# A nanobody against CutC

The target was CutC, a bacterial protein of the PF03932 family.

Target sequence: MDWIDPLTTETRLPLIEICVEGIDGLLAAQAAGADRVELCASLVEGGITPSLGTVRAALDQATVPFHVMVRPRGGDFLYSETEYRSMLADVAALRDLGVPGVVFGCLNADGTIDEKRMGELTEAAGPLNVTCHRAFDMTRDPAEALEALIRCKVGRVLTSGQRDSAIEGLPLLADLVRQAGDRIIILGCGGLDLANIAEVRRKTGLAEMHFAALKDVPSTMRYRNPKVGMGGSDLDREYRNTLTDTPLVAATIAAAKA

Starting nanobody, numbered sequentially along its chain: EVQLLESGGGEVQPGGSLRLSCAASGFTERYANVSWYRQAPGKQREWVSVIKRGDYTFYAESVKGRFTISRDNAKNTLYLQMSSLRAEDTAVYYCAKPGEKPPSEGEPPFWYWGQGTLVTVKP

Predicted structure:
């Protein structure tokens, strides 16, 4: 038996990763049967680096592997030198804590992968699993970008086929799976849900798939101040929590594995 | 189940060489990352080297240029070739991989570990 036990798409079930916000999201996703979790803060921004306390809670309480987002802010992936140094520090700290993996992505202004930064972050990750997130979907040429990530020795890329949804990105997702071969794992995403996940699996051959299933829950605060918004014009957002929808996650996982 | 079994430890003089082996089986992940760690008496376990997908290798700064990690897929075996050994290289050496293992006493969570093999560098 070789070092490599296949989790291929031929006759094997796909690995399902759930993107979550904070420790309660992680606990919900693992209860729903997730194979892996991507641990973030602030999913409204698409996910940024969770606090050290959140990571420590995950190390203490998680029963499934998790990969930690390293992303210092929302917006683009063209970081200042000081933002980049903070990412290097975060990767090193996470490595020393012994998390199973990290997730990051850096671009050049011309829409290419920043191979210098990606290579340095990957080296700093040492033994950790490394995923390039959807910065890949913002690159000018996906075939070029995939080869760049392979040169940087990145193990996995999260992509929706450079479209808003996996359904729209299907042709490119299938092409990327073929281009990648055994050199890098394609982790497919983009609006995967109960209705579409089985079709996307069949048509792309993705071995790994990624989604979030979220619900809005009203705050249990009895007193509310209607005169203050903390970060925007939608005052109702101050008392609406977005949580992982455990039953919907479980149902969607079942559909992916059917 | 993942099984990692180290061998090749022993006593060696400063400046000497040893080759450690790790027989590995039971992985459920394709192209698993497999590492060497070491733990000196009274110290925390520290990362030494990893071999990843595509046979990419990475090393801790303290061992760069002196240690070489490799694997033989036909034999399901991971190797650590150690050269220019120093007294501070004395430790129990462990083969390890990340995984789904829950936290256990004395071990980092989500990692599978071998039993270890002792390397002693003596004058």
């Amino acid at each position: 038996m070789d070092w490599i036990d296949p989790l291929t798409t031929e006759t094997r079930l796909p690995l399902i990763e759930i993107c979550v916000e904070g420790i309660d999201g992680l606990l919900a996703a693992q209860a729903a049967g997730a194979d892996r979790v991507e641990l973030c803060a602030s999913l409204v921004e698409g996910g940024i680096t969770p606090s050290l306390g959140t990571v420590r809670a995950a190390l203490d309480q998680a029963t499934v592997p998790f990969h930690v987002m390293v992303r210092p802010r929302g917006g683009d992936f063209l970081y200042s030198e000081t933002e980049y140094r903070s990412m290097l520090a975060d990767v090193a700290a996470l490595r020393d804590l012994g998390v199973p993996g990290v997730v990051f992505g850096c671009l050049n202004a011309d829409g290419t992968i920043d191979e210098k930064r990606m290579g340095e972050l990957t080296e700093a990750a040492g033994p950790l699993n490394v995923t390039c997130h959807r910065a890949f979907d913002m690159t000018r040429d996906p075939a070029e970008a995939l080869e760049a990530l392979i040169r940087c020795k990145v193990g996995r890329v999260l992509t929706s086929g450079q479209r808003d949804s996996a359904i729209e990105g299907l042709p490119l997702l299938a092409d990327l799976v073929r281009q990648a071969g055994d050199r890098i794992i394609i982790l497919g995403c983009g609006g995967l849900d109960l209705a579409n996940i089985a079709e996307v699996r069949r048509k792309t051959g993705l071995a790994e798939m990624h989604f979030a299933a979220l619900k809005d829950v009203p705050s249990t605060m009895r007193y509310r101040n209607p005169k203050v918004g903390m970060g925007g014009s939608d005052l109702d957002r101050e008392y609406r929590n977005t949580l992982t929808d455990t039953p919907l996650v479980a149902a969607t996982i079942a559909a992916a594995k059917a | 189940e993942v099984q990692l079994l180290e061998s090749g430890g022993g006593e060696v003089q400063p400046g000497g060489s040893l080759r450690l082996s790790c027989a590995a089986s039971g992985f459920t992940e394709r192209y698993a990352n497999v590492s060497w760690y070491r733990q000196a008496p009274g110290k925390q376990r520290e990362w030494v080297s990893v071999i990843k997908r595509g046979d990419y290798t990475f090393y801790a700064e303290s061992v760069k240029g002196r240690f070489t990690i490799s694997r033989d897929n036909a034999k399901n075996t991971l190797y650590l070739q150690m050269s220019s050994l120093r007294a501070e290289d004395t430790a129990v050496y462990y083969c390890a991989k990340p995984g789904e293992k829950p936290p256990s006493e004395g071990e980092p969570p989500f990692w599978y570990w071998g039993q270890g093999t002792l390397v002693t560098v003596k004058p």

Everything said here about structures and binding comes from computed predictions, with nothing measured.

## The CDR1 edge and the CDR3 loop

We began with T28->K in the binder's CDR1, where the threonine only grazed the target's D5 and L7. Predicted affinity was about the same, so the starting design remained the parent sequence, the best so far and the basis for the next trial. The lysine found no lasting partner, suggesting that this position contributed little.

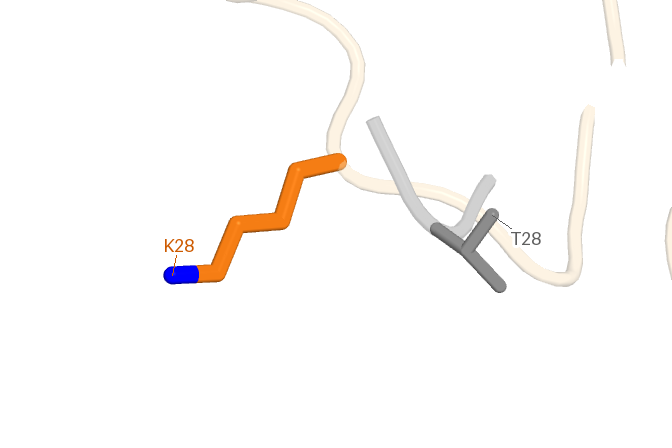
T28->K, with the old binder laid onto the new pose, the old side chain gray and the new one orange; target residues, blue in close-ups, are too distant to appear here. Dashes in these pictures mark polar contacts in a single prediction; the discussion ignores those that don't recur across predictions.

The second trial paired E29->L in CDR1 with F110->Y in CDR3. E29 had no stable contact, while F110 lay against the target's A62, T63, V64, F66 and P100. Predicted affinity was higher, and both changes entered the parent sequence. In a shifted pose, Y110 packed against target L59, P65, F66 and P100 and hydrogen-bonded to the L59 backbone. L29 stayed off the target, making the tyrosine the likelier contributor, though neither change was tested alone.

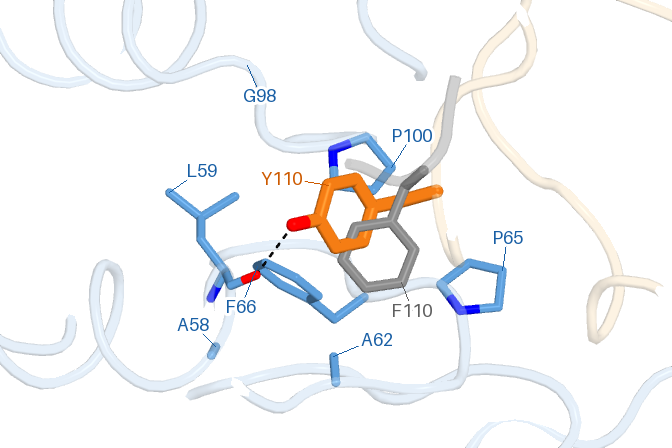
F110->Y beside target L59, P65, F66 and P100.

Next came R53->T in CDR2 and E100->Y in CDR3. The arginine had rested on target I185, and the glutamate had made a hydrogen bond to target N129 and a salt bridge to R156. The pair lowered predicted affinity and was dropped. T53 made no lasting contact, and Y100 lay against target T63 and P65. That new packing probably failed to repay what the two charged residues had supplied.

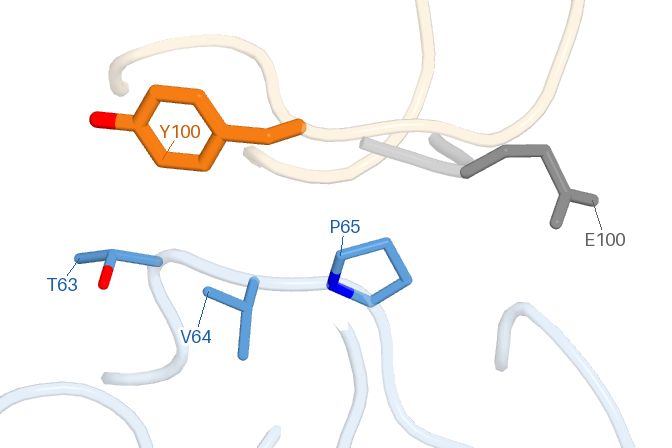
E100->Y near target T63, V64 and P65, with the old binder laid onto the new pose.

The fourth trial combined Y31->F with the reversal Y110->F. Y31 in CDR1 had just brushed target P6 and D182, while Y110 held its bond to L59 and the surrounding packing. Predicted affinity hardly moved, and the parent sequence stood. The pose shifted, placing F31 on target W3 and P6, and F110 along A62 through F66 and on P100. Either ring may therefore have served at 110, unless F31 masked a loss there.

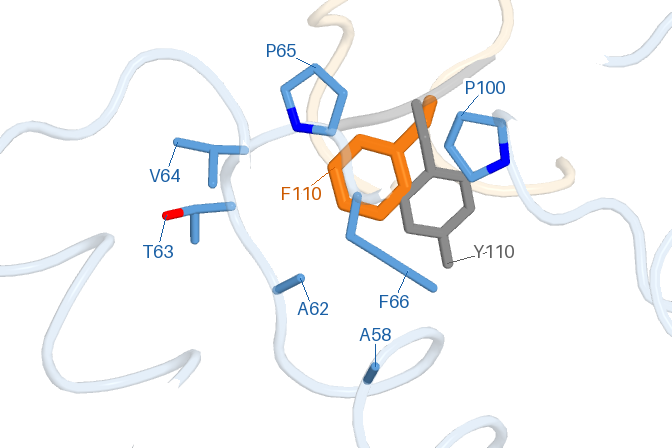
Y110->F among target A62 through F66 and P100.

Within CDR3, we then had E105->S and P109->A. The glutamate had no regular partner, and the proline sat on target T63. This variant had higher predicted affinity and became the parent sequence. S105 remained free, A109 skimmed target T63 and P65, and the binder's P108 took up packing on T63. Removing a proline may have let the loop settle differently, but the contacts did not clearly explain the gain or assign it to either change.

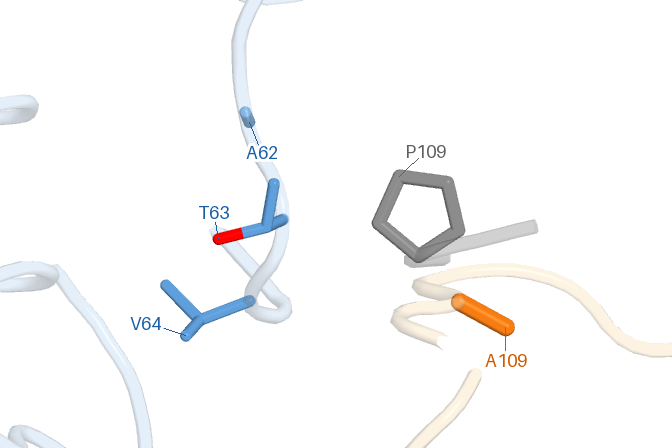
P109->A beside target A62, T63 and V64.

The sixth trial made Y31->T and W111->F. Y31 had packed against target P6 and D182. W111 in CDR3 had covered target V99, P100 and P127 while hydrogen-bonding to the G98 backbone. Predicted affinity came out lower, so neither was kept. T31 lost touch with the target, F111 only grazed G98 and V99, and the binder's P98 and E100 lost contacts too. Phenylalanine lacks tryptophan's breadth and its ring NH donor, a plausible cost, although shrinking residue 31 may also have mattered.

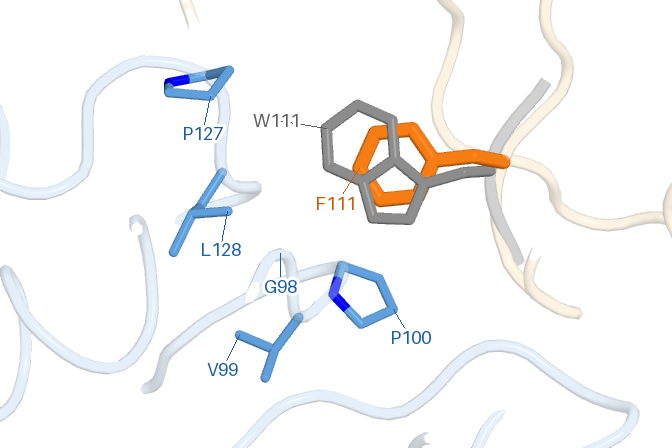
W111->F among target G98, V99, P100, P127 and L128.

## CDR2 and the target surface around P127

K52->M was a single change in CDR2. The lysine had lain against target P127 and donated hydrogen bonds to the backbone on either side, at G126 and L128. Predicted affinity was far lower, and the lysine stayed. M52 made only glancing contact with target T122 and K153. Methionine offers a similarly long, flexible chain without the amino group, so the missing backbone bonds were the likely cause.

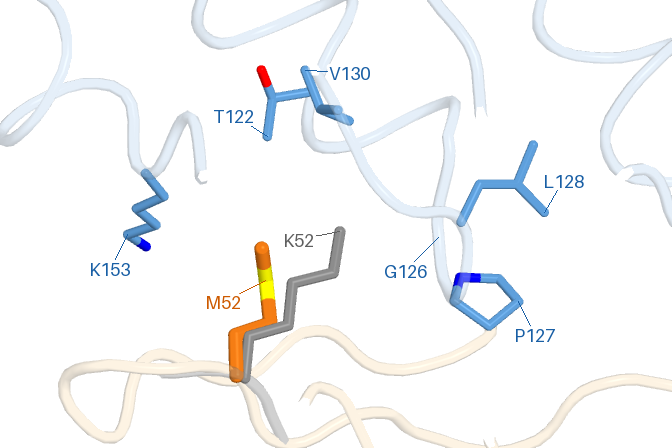
K52->M with target T122, G126, P127, L128 and K153.

The eighth trial introduced two arginines, F58->R and E100->R. F58 in CDR2 had leaned on target E123 and K153. The binder's E100 had bonded to target N129 and R156, though near the like-charged E208. The result was a much lower predicted affinity, leaving the parent sequence unchanged. In a shifted pose, R58 formed a salt bridge with target E123 but sat close to the positive K153, while R100 paired with target D35. The new salt bridges apparently could not offset that repulsion and the lost contacts.

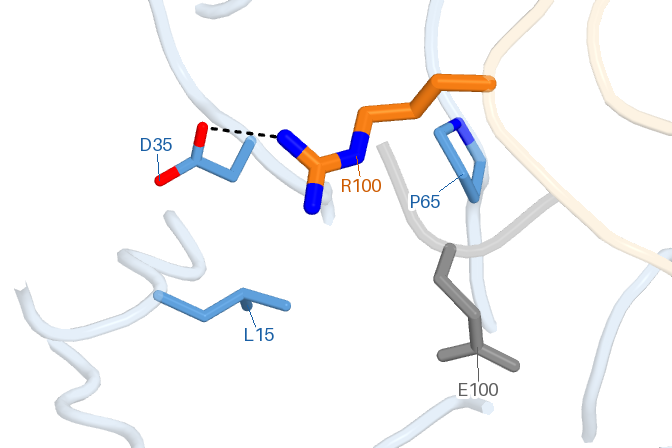
E100->R near target L15, D35 and P65, with the old binder laid onto the new pose.

Back in CDR1, Y31->W came with N33->R. Y31 had touched target P6 and D182, and N33 had hydrogen-bonded to N129. Predicted affinity fell, and the pair was set aside. W31 retained contact with D182, while R33 bonded to the target backbone at P100 and P127 and packed along P127 through N129. However, the binder's P98 and E100 both lost their hold on N129, so the larger residues may have made their contacts at CDR3's expense.

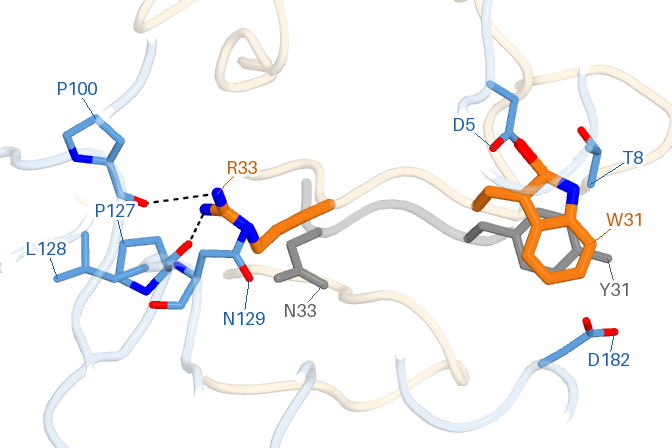
N33->R and Y31->W with target P100, P127, L128, N129 and D182.

## Contacts near target T63 and K153

The tenth trial tested A109->I alone, at an alanine that lightly touched target T63 and P65. With isoleucine, predicted affinity was lower, so alanine remained. I109 found no stable contact, and the binder's P98 and E100 again let go of target N129. A bulky, branched side chain perhaps disturbed the way this loop lay on the surface.

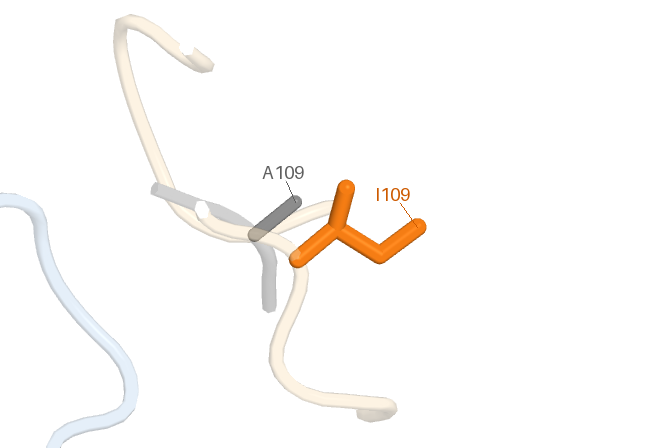
A109->I, with no target residue near enough to be drawn.

Then two CDR2 neighbours changed together, K52->F and R53->Y. K52 had held the target backbone around P127, while R53 had bonded to the D182 backbone and packed against R183 and I185. Predicted affinity dropped sharply, and the variant was discarded. It could not be placed reliably on the target, leaving no new contacts to interpret. Loss of the lysine's bonds would fit the methionine result, but the share due to Y53 was unknown.

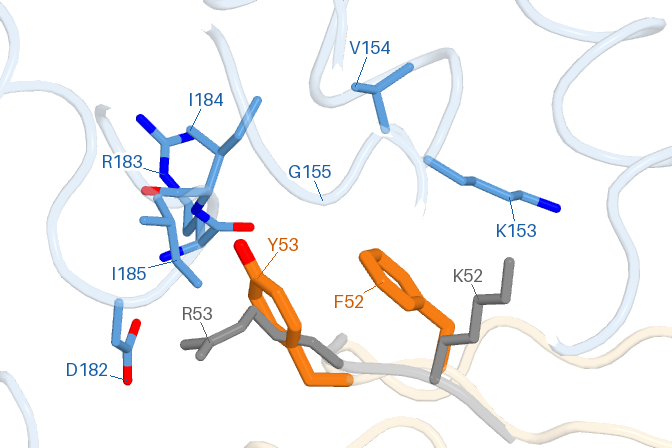
K52->F and R53->Y laid onto the parent's pose, near target K153, D182, R183 and I185.

The twelfth trial brought Y56->F in CDR2 and S104->F in CDR3. Y56 had rested against target K153, and S104 had no consistent contact. Predicted affinity was essentially level, and the parent sequence was retained. F56 still met K153 and F104 remained unengaged, suggesting that the ring at 56 sufficed for that contact and the extra ring at 104 added little.

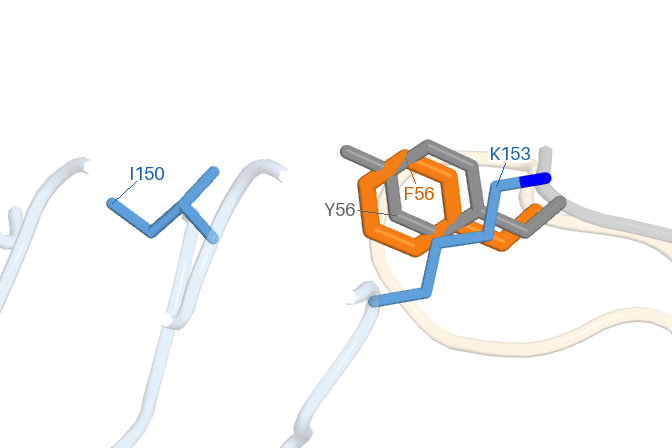
Y56->F beside target I150 and K153.

## The target's proline-bearing loops

G99->P replaced a CDR3 glycine that only brushed target P65 and N129. Predicted affinity was higher, and the proline joined the parent sequence. P99 nestled against target P65 and P100. Elsewhere, the binder's A109 gained a backbone-to-backbone hydrogen bond with target A62, and its Y56 bonded to the R183 backbone, although some contacts with target D182 and N129 disappeared. Proline probably helped by adding nonpolar surface and restricting the loop to a suitable shape.

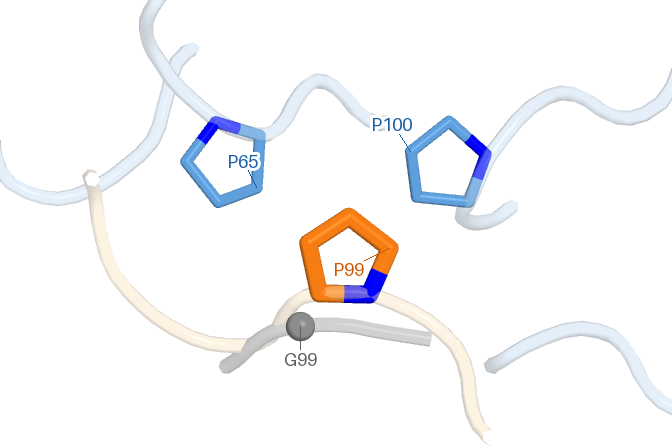
G99->P with target P65 and P100.

Farther along CDR3, G106->L and E107->V replaced two residues that each skimmed target T63. Predicted affinity was far lower, and neither change was carried forward. Neither new side chain held a contact. The pose shifted, bringing the binder's P103 onto target P14 and L15, while its P102 left D35 and P65 and its E100 lost the bond to N129. The original pair may have supported the loop's shape through glycine's flexibility or glutamate's preference for water.

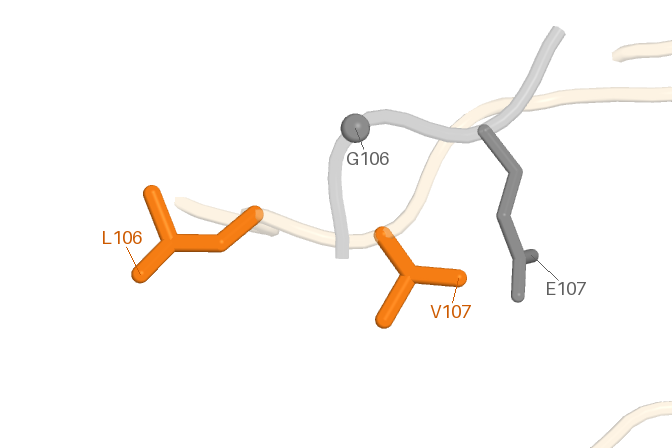
G106->L and E107->V, with the old binder laid onto the new pose and no target residue near enough to be drawn.

With K52->I, we returned to the lysine that packed against target P127 and bonded to the G126 and L128 backbone. This change gave a much lower predicted affinity and was rejected. The binder adopted a different pose, with I52 against target P247 and A250. Like methionine and phenylalanine, isoleucine has no side-chain donor, which supported the idea that the lysine's hydrogen bonds anchored the binder.

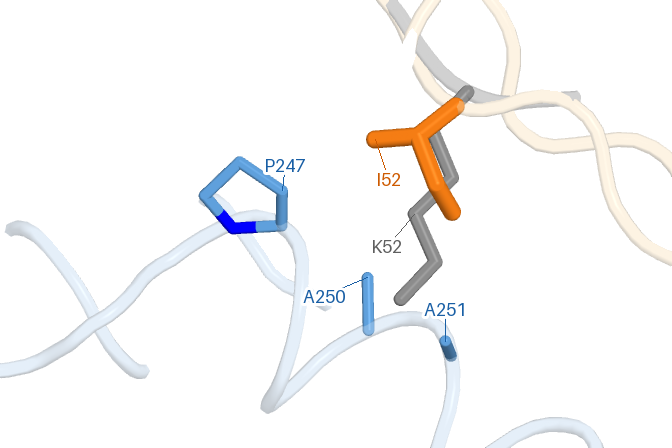
K52->I near target P247, A250 and A251, with the old binder laid onto the new pose.

## The interface as a whole

The best design came from the thirteenth trial and carried E29->L, G99->P, E105->S, P109->A and F110->Y. Its predicted affinity was far higher than that of the start, and its interface was modelled with confidence.

Final sequence: EVQLLESGGGEVQPGGSLRLSCAASGFTLRYANVSWYRQAPGKQREWVSVIKRGDYTFYAESVKGRFTISRDNAKNTLYLQMSSLRAEDTAVYYCAKPPEKPPSSGEPAYWYWGQGTLVTVKP

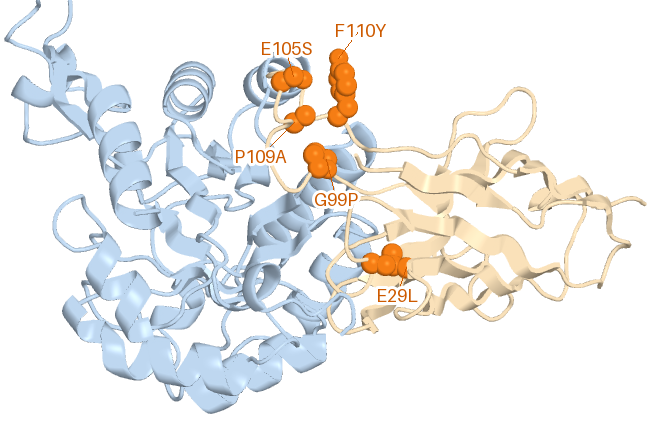
The whole final complex, with the target pale blue, the binder pale orange and the side chains that differ from the start as orange spheres.

So what did this target want? Most clearly, the predictions favored lysine at binder position 52, donating hydrogen bonds to the backbone around target P127. The binder's W47, V50 and W111 packed against that same proline, with W111 also bonding to target G98. Aromatic rings at binder positions 56 and 58 met target K153, while the binder's R30, N33, K64 and E100 supplied polar partners for target D182, N129 and E123.

In CDR3, the predictions favored proline at 99 against target P65 and P100, and a small residue at 109 beside A62 and T63. The case for tyrosine at 110 was less certain, since it arrived with another change and was not among the final design's contacts.

Above all, the predictions argued against nonpolar replacements for K52. They also disfavored isoleucine at 109 and, in paired changes, arginines at 58 and 100 or hydrophobic residues at 106 and 107. New contacts tended to accompany lower predicted affinity when they came at the price of the binder's existing hydrogen bonds to target G126, L128 and N129.